Interviewer: What chemical problem does this site pose for a nanobody?

Designer: The target, a bacterial DUF3303 domain-containing protein, offers helices, strands and loops in which greasy side chains lie among charged and polar ones. A binder must cover the former without leaving the latter buried and unpartnered. Every structure and effect here comes from computation, not experiment.

Interviewer: The target sequence is MDRYLIVSPHTVEECKKAIHQVHALGYITHFDWGCAVGDHTGWAIIEADSEAEALLVVPSFERPKARAVRLKKFSPEEVRGMHAAS

The starting nanobody is QVQLQESGGGLVQAGGSLKLSCTASGLSVKINEVGWFRQIARKKREFVASILVKGGIANYLDSVKGRFIISRDDAKNTLYLQMNSLKPEDTAVYYCAAEEFEVEPGFLRPSNYWGQGTQVTVSS

The predicted pose of the binder on its target:
């Protein structure tokens, strides 16, 4: 299971619809939104077994425009290990 | 445990109508969205229509809006797709889908379930 950044862009007209549907689906607290600052995009970080599985958190009608970015979190130890190897 | 079975596909002339059915068993309270997808040969499966279990909000692919109507009969555990004014480009295998979400503070796990598909062929 990996961590994914969900990037779900939409039009200005779609923004309220997207927010309302994520709320109705039950996980509005898992999304952050740029609408108040003029970036009509929803973001979430979730865990899934694949990109396709991660994208399921985007409402079905918007899913084709969305993407999932696989993430790696580095610990201080991992960073020190990189430096020591160079 | 979740089982979905489509029916109602077939051959129809352009301009005609079909009504697809999807019967469900084993659905849990975690199922939040049910819908229809279609696969045209050699292409990705595409969204057609969905309905949110809570509130009944329906969504449609733009190219089918006004022609297709999604509905549910909760007493029969059945999802429907009424397809009107059919066009040759609507020819596809149509799949019923159910999507569930496990939701906890700091944790969101999605999963989905598919039927076997039903062929719809629209002749010109």
């Amino acid at each position: 299971m990996d961590r994914y950044l969900i990037v779900s862009p939409h039009t200005v007209e779609e923004c309220k619809k997207a927010i309302h549907q994520v709320h109705a689906l039950g996980y509005i607290t898992h999304f952050d939104w740029g609408c108040a600052v003029g970036d009509h995009t929803g973001w979430a970080i979730i865990e899934a077994d694949s990109e396709a599985e991660a994208l399921l958190v985007v409402p079905s009608f918007e899913r084709p425009k969305a993407r999932a970015v696989r993430l790696k979190k580095f610990s201080p130890e991992e960073v020190r290990g990189m430096h020591a190897a160079s | 445990q979740v089982q979905l079975q489509e029916s109602g596909g077939g051959l129809v002339q352009a301009g005609g109508s079909l009504k697809l059915s999807c019967t469900a068993s084993g659905l849990s309270v975690k199922i939040n969205e049910v819908g229809w997808f279609r696969q045209i040969a050699r292409k990705k499966r595409e969204f057609v229509a969905s309905i949110l279990v809570k509130g009944g909000i329906a969504n449609y692919l733009d190219s089918v809006k006004g022609r297709f109507i999604i509905s549910r009969d909760d007493a029969k555990n059945t999802l429907y797709l009424q397809m009107n004014s059919l066009k040759p480009e609507d020819t596809a295998v149509y799949y019923c889908a159910a999507e569930e979400f496990e939701v906890e503070p700091g944790f969101l796990r999605p999963s989905n379930y598919w039927g076997q598909g039903t062929q719809v062929t629209v002749s010109s």

How do they meet?

Designer: Numbering runs sequentially along each chain, with no antibody scheme. The binder's CDR1 and CDR2 loops reach target Q21, L25 and S60, while CDR3 lies across target Y27, H30, I46, L56 and V57. Each round mutates the parent sequence, meaning the best binder so far.

Interviewer: Take F to V at position 107, where the binder's backbone hydrogen-bonds to target H30. Does the variant gain or lose affinity?

Designer: Neither; predicted affinity is about the same, so the parent stays. V107 keeps the bond, presumably because it needs only the backbone.

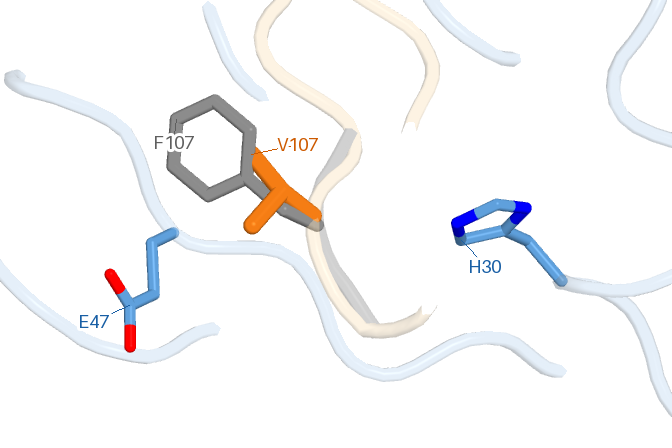
F to V at position 107 near target H30 and E47, with the old side chain gray, the new one orange and target residues blue. Only one of the repeated predictions is pictured each time, with dashes for its possible hydrogen bonds; the text goes by what most predictions agree on, which may be fewer bonds.

Interviewer: Now that same mutation with E to D at position 33, L to F at 108 and P to N at 110. Binder E33 hydrogen-bonds to target S60, L108 packs against target Y27, H30, I46 and V57, and P110 against target E53, L56 and V57. Does binding go down?

Designer: Yes, predicted binding drops, and the set is discarded. No reliable pose emerges. Valine 107 is tolerated alone, so suspicion falls on the others, which I cannot separate.

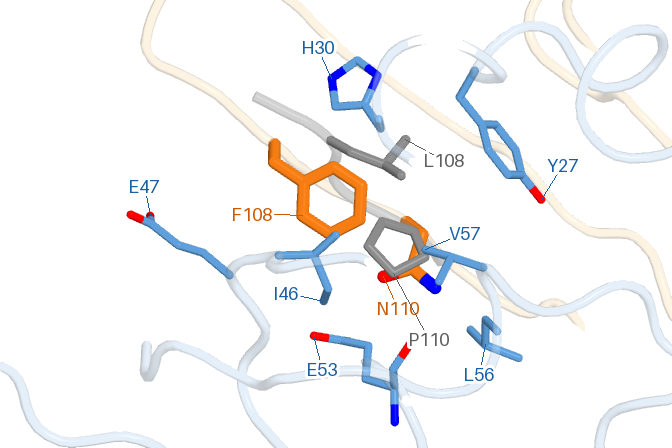
L to F at position 108 and P to N at 110, overlaid on the parent pose near target Y27, I46, L56 and V57.

Interviewer: Is F to W at position 107, by target H30, harmful or helpful?

Designer: Harmful, apparently, in the prediction. The complex becomes uncertain. Since valine and phenylalanine both fit, tryptophan may simply be too bulky.

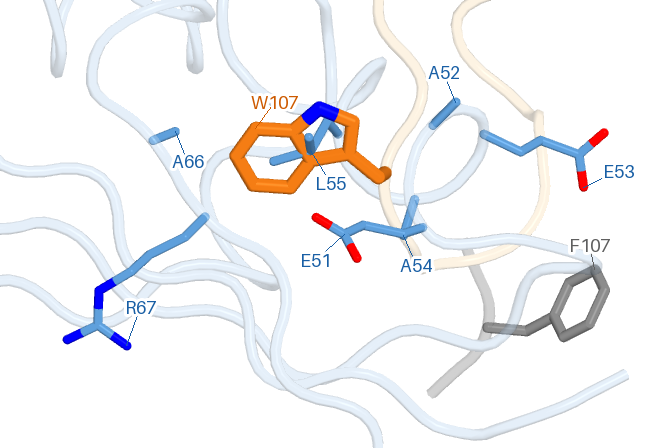
F to W at position 107, overlaid on the parent pose, with target E51, E53, L55 and R67.

Interviewer: Binder P110 rests on target E53, L56 and V57. What does P to Y at position 110 do to affinity?

Designer: It loses predicted affinity, and the binder has no dependable placement. A large aromatic ring probably lacks room where compact proline sits.

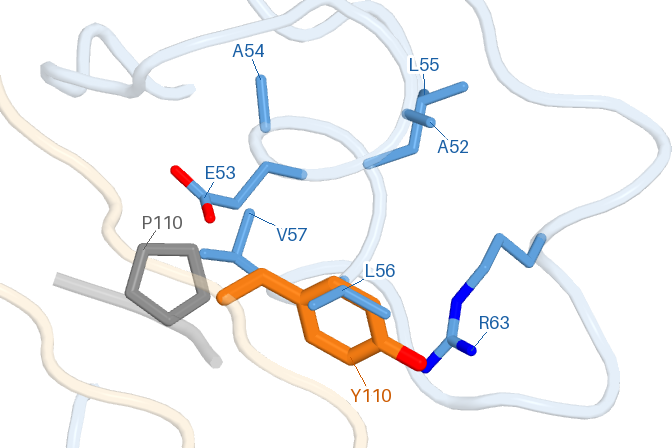
P to Y at position 110, overlaid on the parent pose near target E53, L56 and V57.

Interviewer: Binder S111 only grazes target L56. Does S to L at position 111 weaken binding?

Designer: Yes, predicted binding weakens, with no trustworthy pose. So faint an original contact does not explain why.

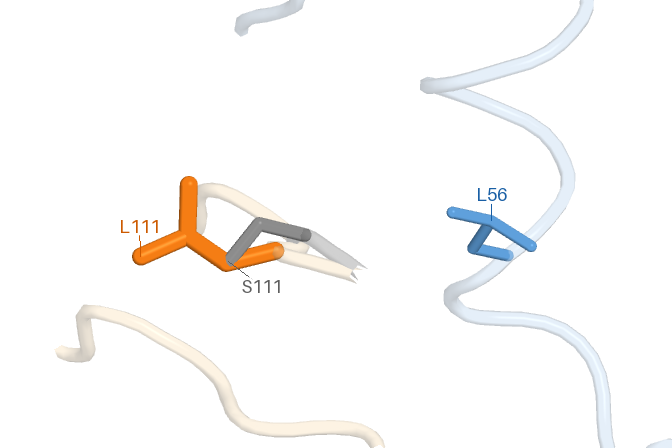
S to L at position 111 beside target L56.

Interviewer: Consider V to I at position 103 with E to L at 104. Binder V103 leans on target Y27, and the E104 backbone bonds to target H30. Harmful or helpful?

Designer: Harmful, by the prediction, so the parent is unchanged. The pose is unresolved, and I cannot assign the loss to either mutation.

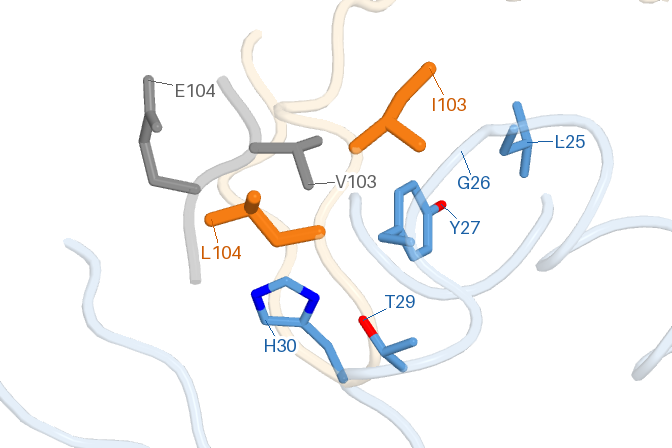
V to I at position 103 and E to L at 104, overlaid on the parent pose near target Y27 and H30.

Interviewer: In CDR2, L52 packs against target Q21 and L25. Is affinity gained or lost with L to G at position 52?

Designer: Predicted affinity is lost, along with any convincing pose. Glycine likely leaves that helix surface uncovered and loosens the binder's backbone.

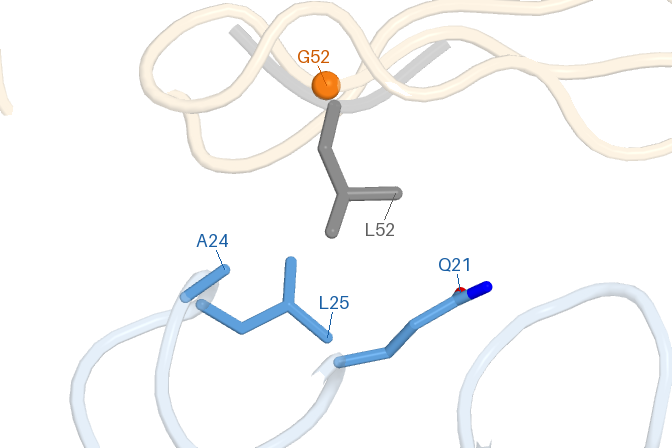
L to G at position 52, overlaid on the parent pose near target Q21, A24 and L25.

Interviewer: Next is P to V at position 110, against target E53, L56 and V57. Does binding fall?

Designer: No, predicted binding rises, and this becomes the parent sequence. V110 keeps target L56 and V57, while binder R109 gains a salt bridge to target E53. Binder F101 trades target L56 and V57 for L25. In CDR1, E33 gains a hydrogen bond to target Q21 and N32 loses one to target L25. Valine probably preserves compact, greasy packing while lifting proline's constraint on the loop.

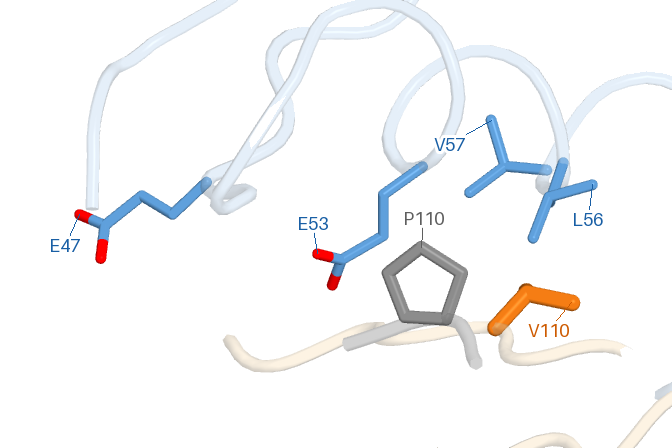
P to V at position 110 among target E47, E53, L56 and V57.

Interviewer: What about N to T at position 59 with V to E at 110? Binder N59 hydrogen-bonds to target K17 and Q21 and touches F61, while V110 covers target L56 and V57.

Designer: The pair is predicted to be very harmful and is dropped. No credible pose remains. A charge against greasy residues could be costly, but threonine may also miss asparagine's partners.

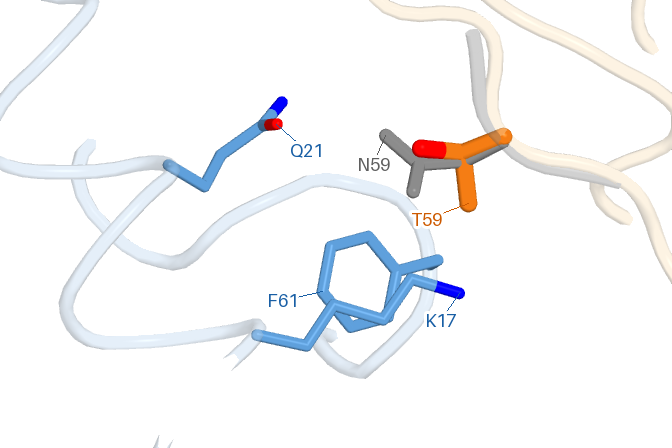
N to T at position 59, overlaid on the parent pose near target K17, Q21 and F61.

Interviewer: Take V to P at position 103 with L to I at 108. Binder V103 contacts target Y27, and L108 contacts target Y27, H30, I46 and V57. Gain or loss?

Designer: A large predicted loss, so the parent stands. The placement is unreliable. Both mutations restrict the backbone, which may not suit the loop as it lies in this parent.

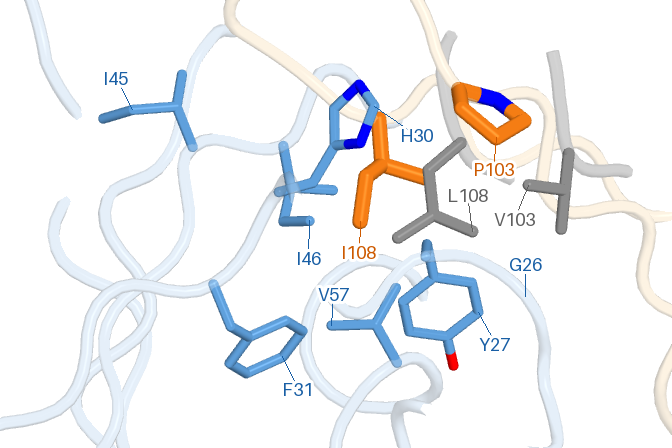
V to P at position 103 and L to I at 108 near target Y27, H30, I46 and V57.

Interviewer: Now L to I at position 52, F to Y at 101, F to V at 107 and N to V at 112. Binder L52 touches target Q21 and L25, F101 target L25 and Y27, and N112 target L56, while F107 brushes target H30. Does binding decline?

Designer: No, it is predicted to improve, and all four carry forward. The pose shifts. I52 adds target A24, Y101 sits on target G26 and Y27, V107 skims target H30 and E47, and V112 adds target E53. Binder N32 regains its bond to the target L25 backbone, although E33 lets go of target Q21, and binder F47 and N59 leave target F61. Fuller coverage around target L25 may help, but no single mutation can take credit.

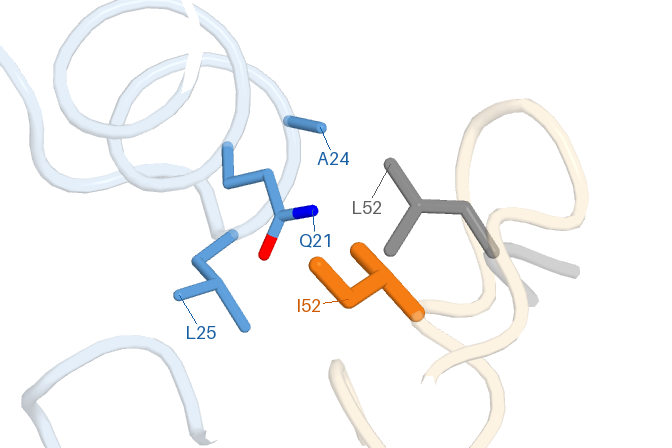
L to I at position 52 against target Q21, A24 and L25.

Interviewer: Binder S50 scarcely reaches target S60. Is S to A at position 50 harmful or helpful?

Designer: Neither, apparently; the prediction is level and serine stays. Alanine makes no lasting target contact, suggesting the hydroxyl contributes little.

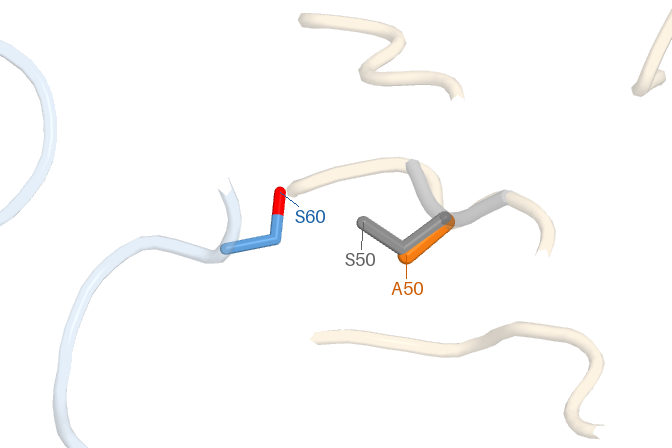
S to A at position 50 near target S60.

Interviewer: Binder V110 now packs against target V57 and pairs backbone to backbone with target E47. How does V to S at position 110 affect affinity?

Designer: It loses predicted affinity, so valine stays. Serine keeps the backbone bond, and binder V107 gains one to target H30, but the V57 packing disappears. That suggests the greasy side chain matters in its own right.

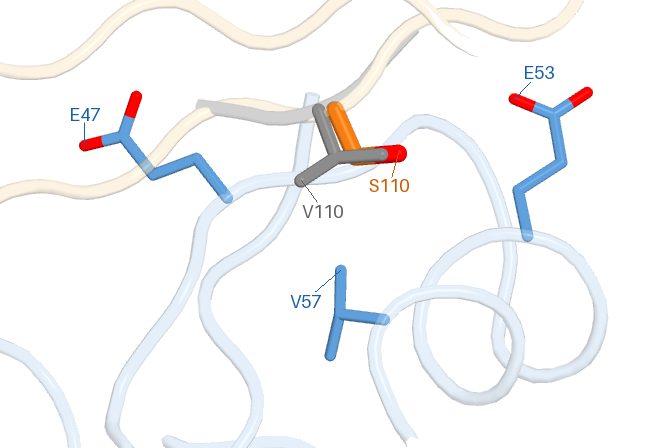
V to S at position 110 near target E47, E53 and V57.

Interviewer: On this parent, take V to P at position 103 with L to I at 108. Binder V103 now touches target H30, while L108 packs against target Y27, H30 and I46 and backbone-pairs with target E47. Does binding go down?

Designer: No, predicted binding goes up, and both join the parent sequence. P103 stays on target H30. I108 adds target F31 and a backbone bond to target I45. Binder V107 also reaches target I45, Y101 reaches target L25, and the E104 backbone bonds to target H30, while a few contacts go, including V110 on target V57. Isoleucine favors extended backbones, so the pair may suit a loop that now runs along the target strand. The same mutations fare badly before the pose shifts, so context matters.

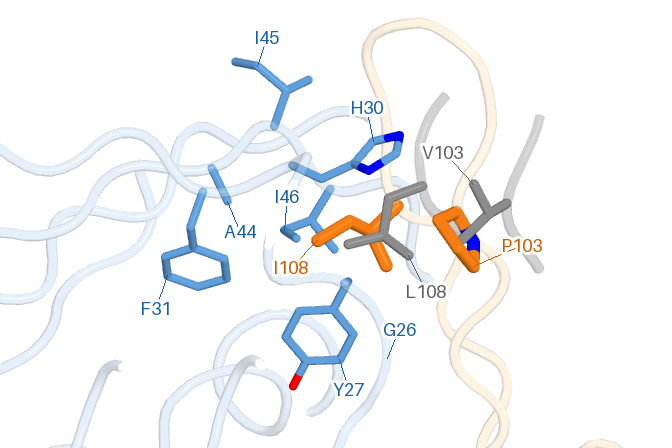
V to P at position 103 and L to I at 108 near target H30, F31, I45 and I46.

Interviewer: Binder E104 holds target H30 through its backbone. Is E to L at position 104 harmful or helpful?

Designer: Helpful, according to the prediction, and it is kept. L104 makes the same bond, so the contacts do not explain the gain. Its earlier setback involves isoleucine 103 and a different parent.

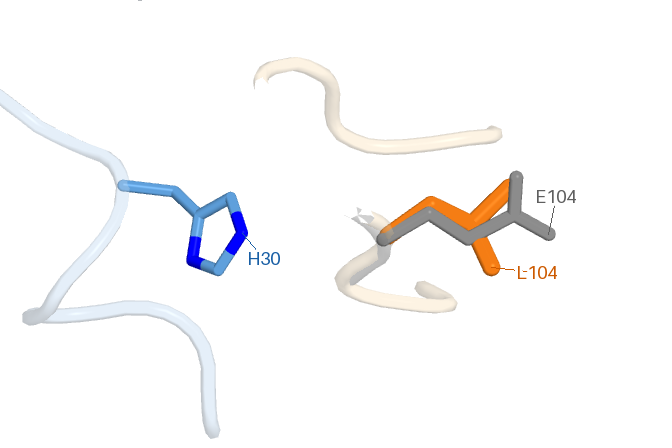
E to L at position 104 beside target H30.

Interviewer: Consider Y to I at position 101, L to T at 104, I to H at 108 and V to K at 110. Binder Y101 now spans target L25, Y27, L56 and V57 and hydrogen-bonds to the L56 backbone. L104 bonds to target H30, and I108 and V110 both cover target I46 and pair with target E47. Gain or loss?

Designer: Predicted affinity falls sharply, and none is kept. No dependable pose is found. Removing the tyrosine while putting polar groups on greasy surface plausibly undoes the interface, though the blame cannot be divided.

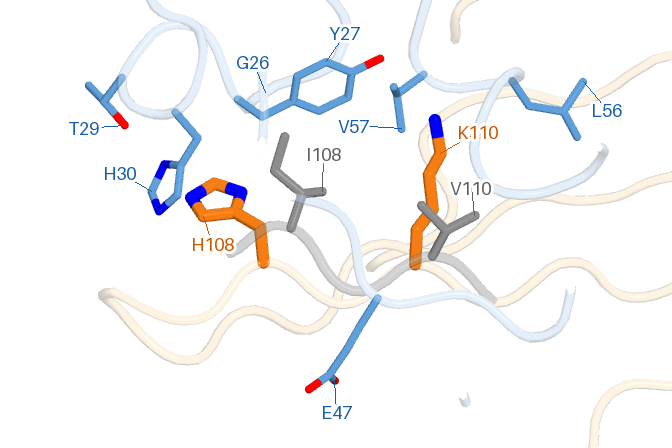
I to H at position 108 and V to K at 110, overlaid on the parent pose near target Y27, H30, E47 and V57.

Interviewer: Binder N59 hydrogen-bonds to target Q21. Does N to V at position 59 lower binding?

Designer: Yes, predicted binding is lower, so asparagine stays. Valine only brushes target Q21 and S60, and its inability to hydrogen-bond is the likely cause.

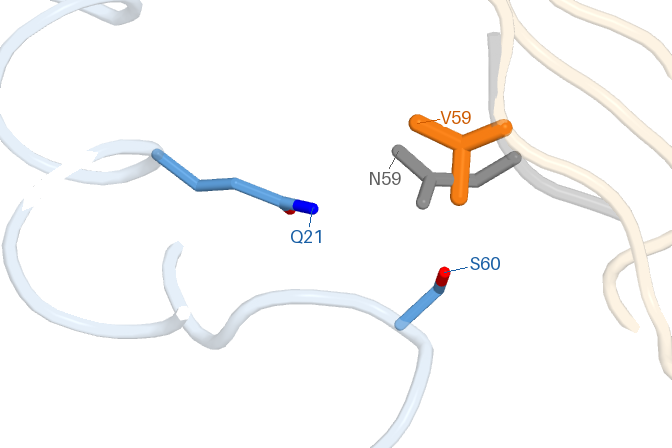
N to V at position 59 near target Q21 and S60.

Interviewer: Binder S111 lightly touches target M1. Is S to T at position 111 harmful or helpful?

Designer: Neither, as modelled, and the parent is retained. Threonine makes the same faint contact, so a small polar residue seems sufficient.

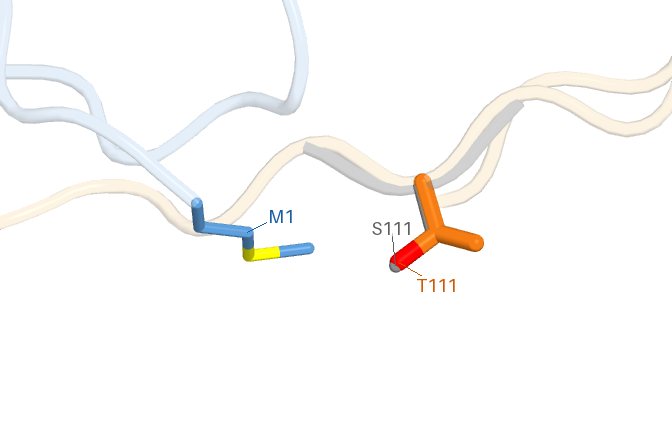
S to T at position 111 beside target M1.

Interviewer: Which design is best overall?

Designer: The one carrying I52, Y101, P103, L104, V107, I108, V110 and V112. It is predicted to bind far better than the start, with a confidently modelled interface.

Its sequence is QVQLQESGGGLVQAGGSLKLSCTASGLSVKINEVGWFRQIARKKREFVASIIVKGGIANYLDSVKGRFIISRDDAKNTLYLQMNSLKPEDTAVYYCAAEEYEPLPGVIRVSVYWGQGTQVTVSS

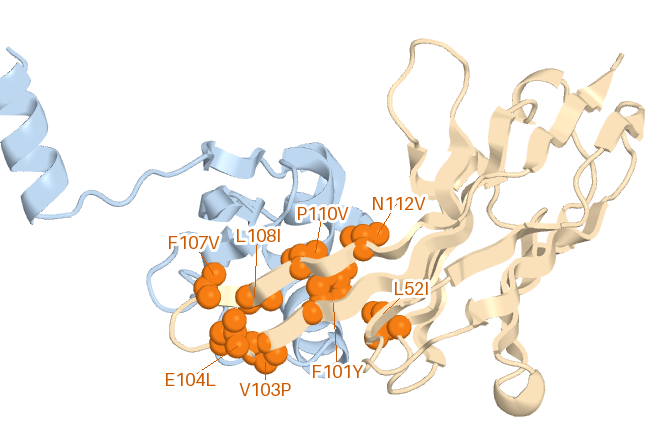
The final complex, with the target pale blue, the binder pale orange and side chains that differ from the start as orange spheres.

Interviewer: What does this target want from a binder?

Designer: The predictions favor a CDR3 that pairs its backbone with target I45 and E47, using branched, greasy residues at binder positions 108 and 110 to cover target I46 and its surroundings. Between them, R109 forms a salt bridge with target E47. Tyrosine at 101 bridges target Y27 and the L56 helix, and P103 and L104 sit by target H30. Elsewhere, the predictions favor an aliphatic side chain at 52 against target L25, and asparagine at 59 to hydrogen-bond with target Q21.

They disfavor tryptophan at 107, tyrosine or serine at 110, leucine at 111, glycine at 52 and valine at 59. Charge at 110 also looks unpromising, though it appears only alongside other mutations. Proline 103 with isoleucine 108 is favored only in the later parent, whose loop already lies along the target strand.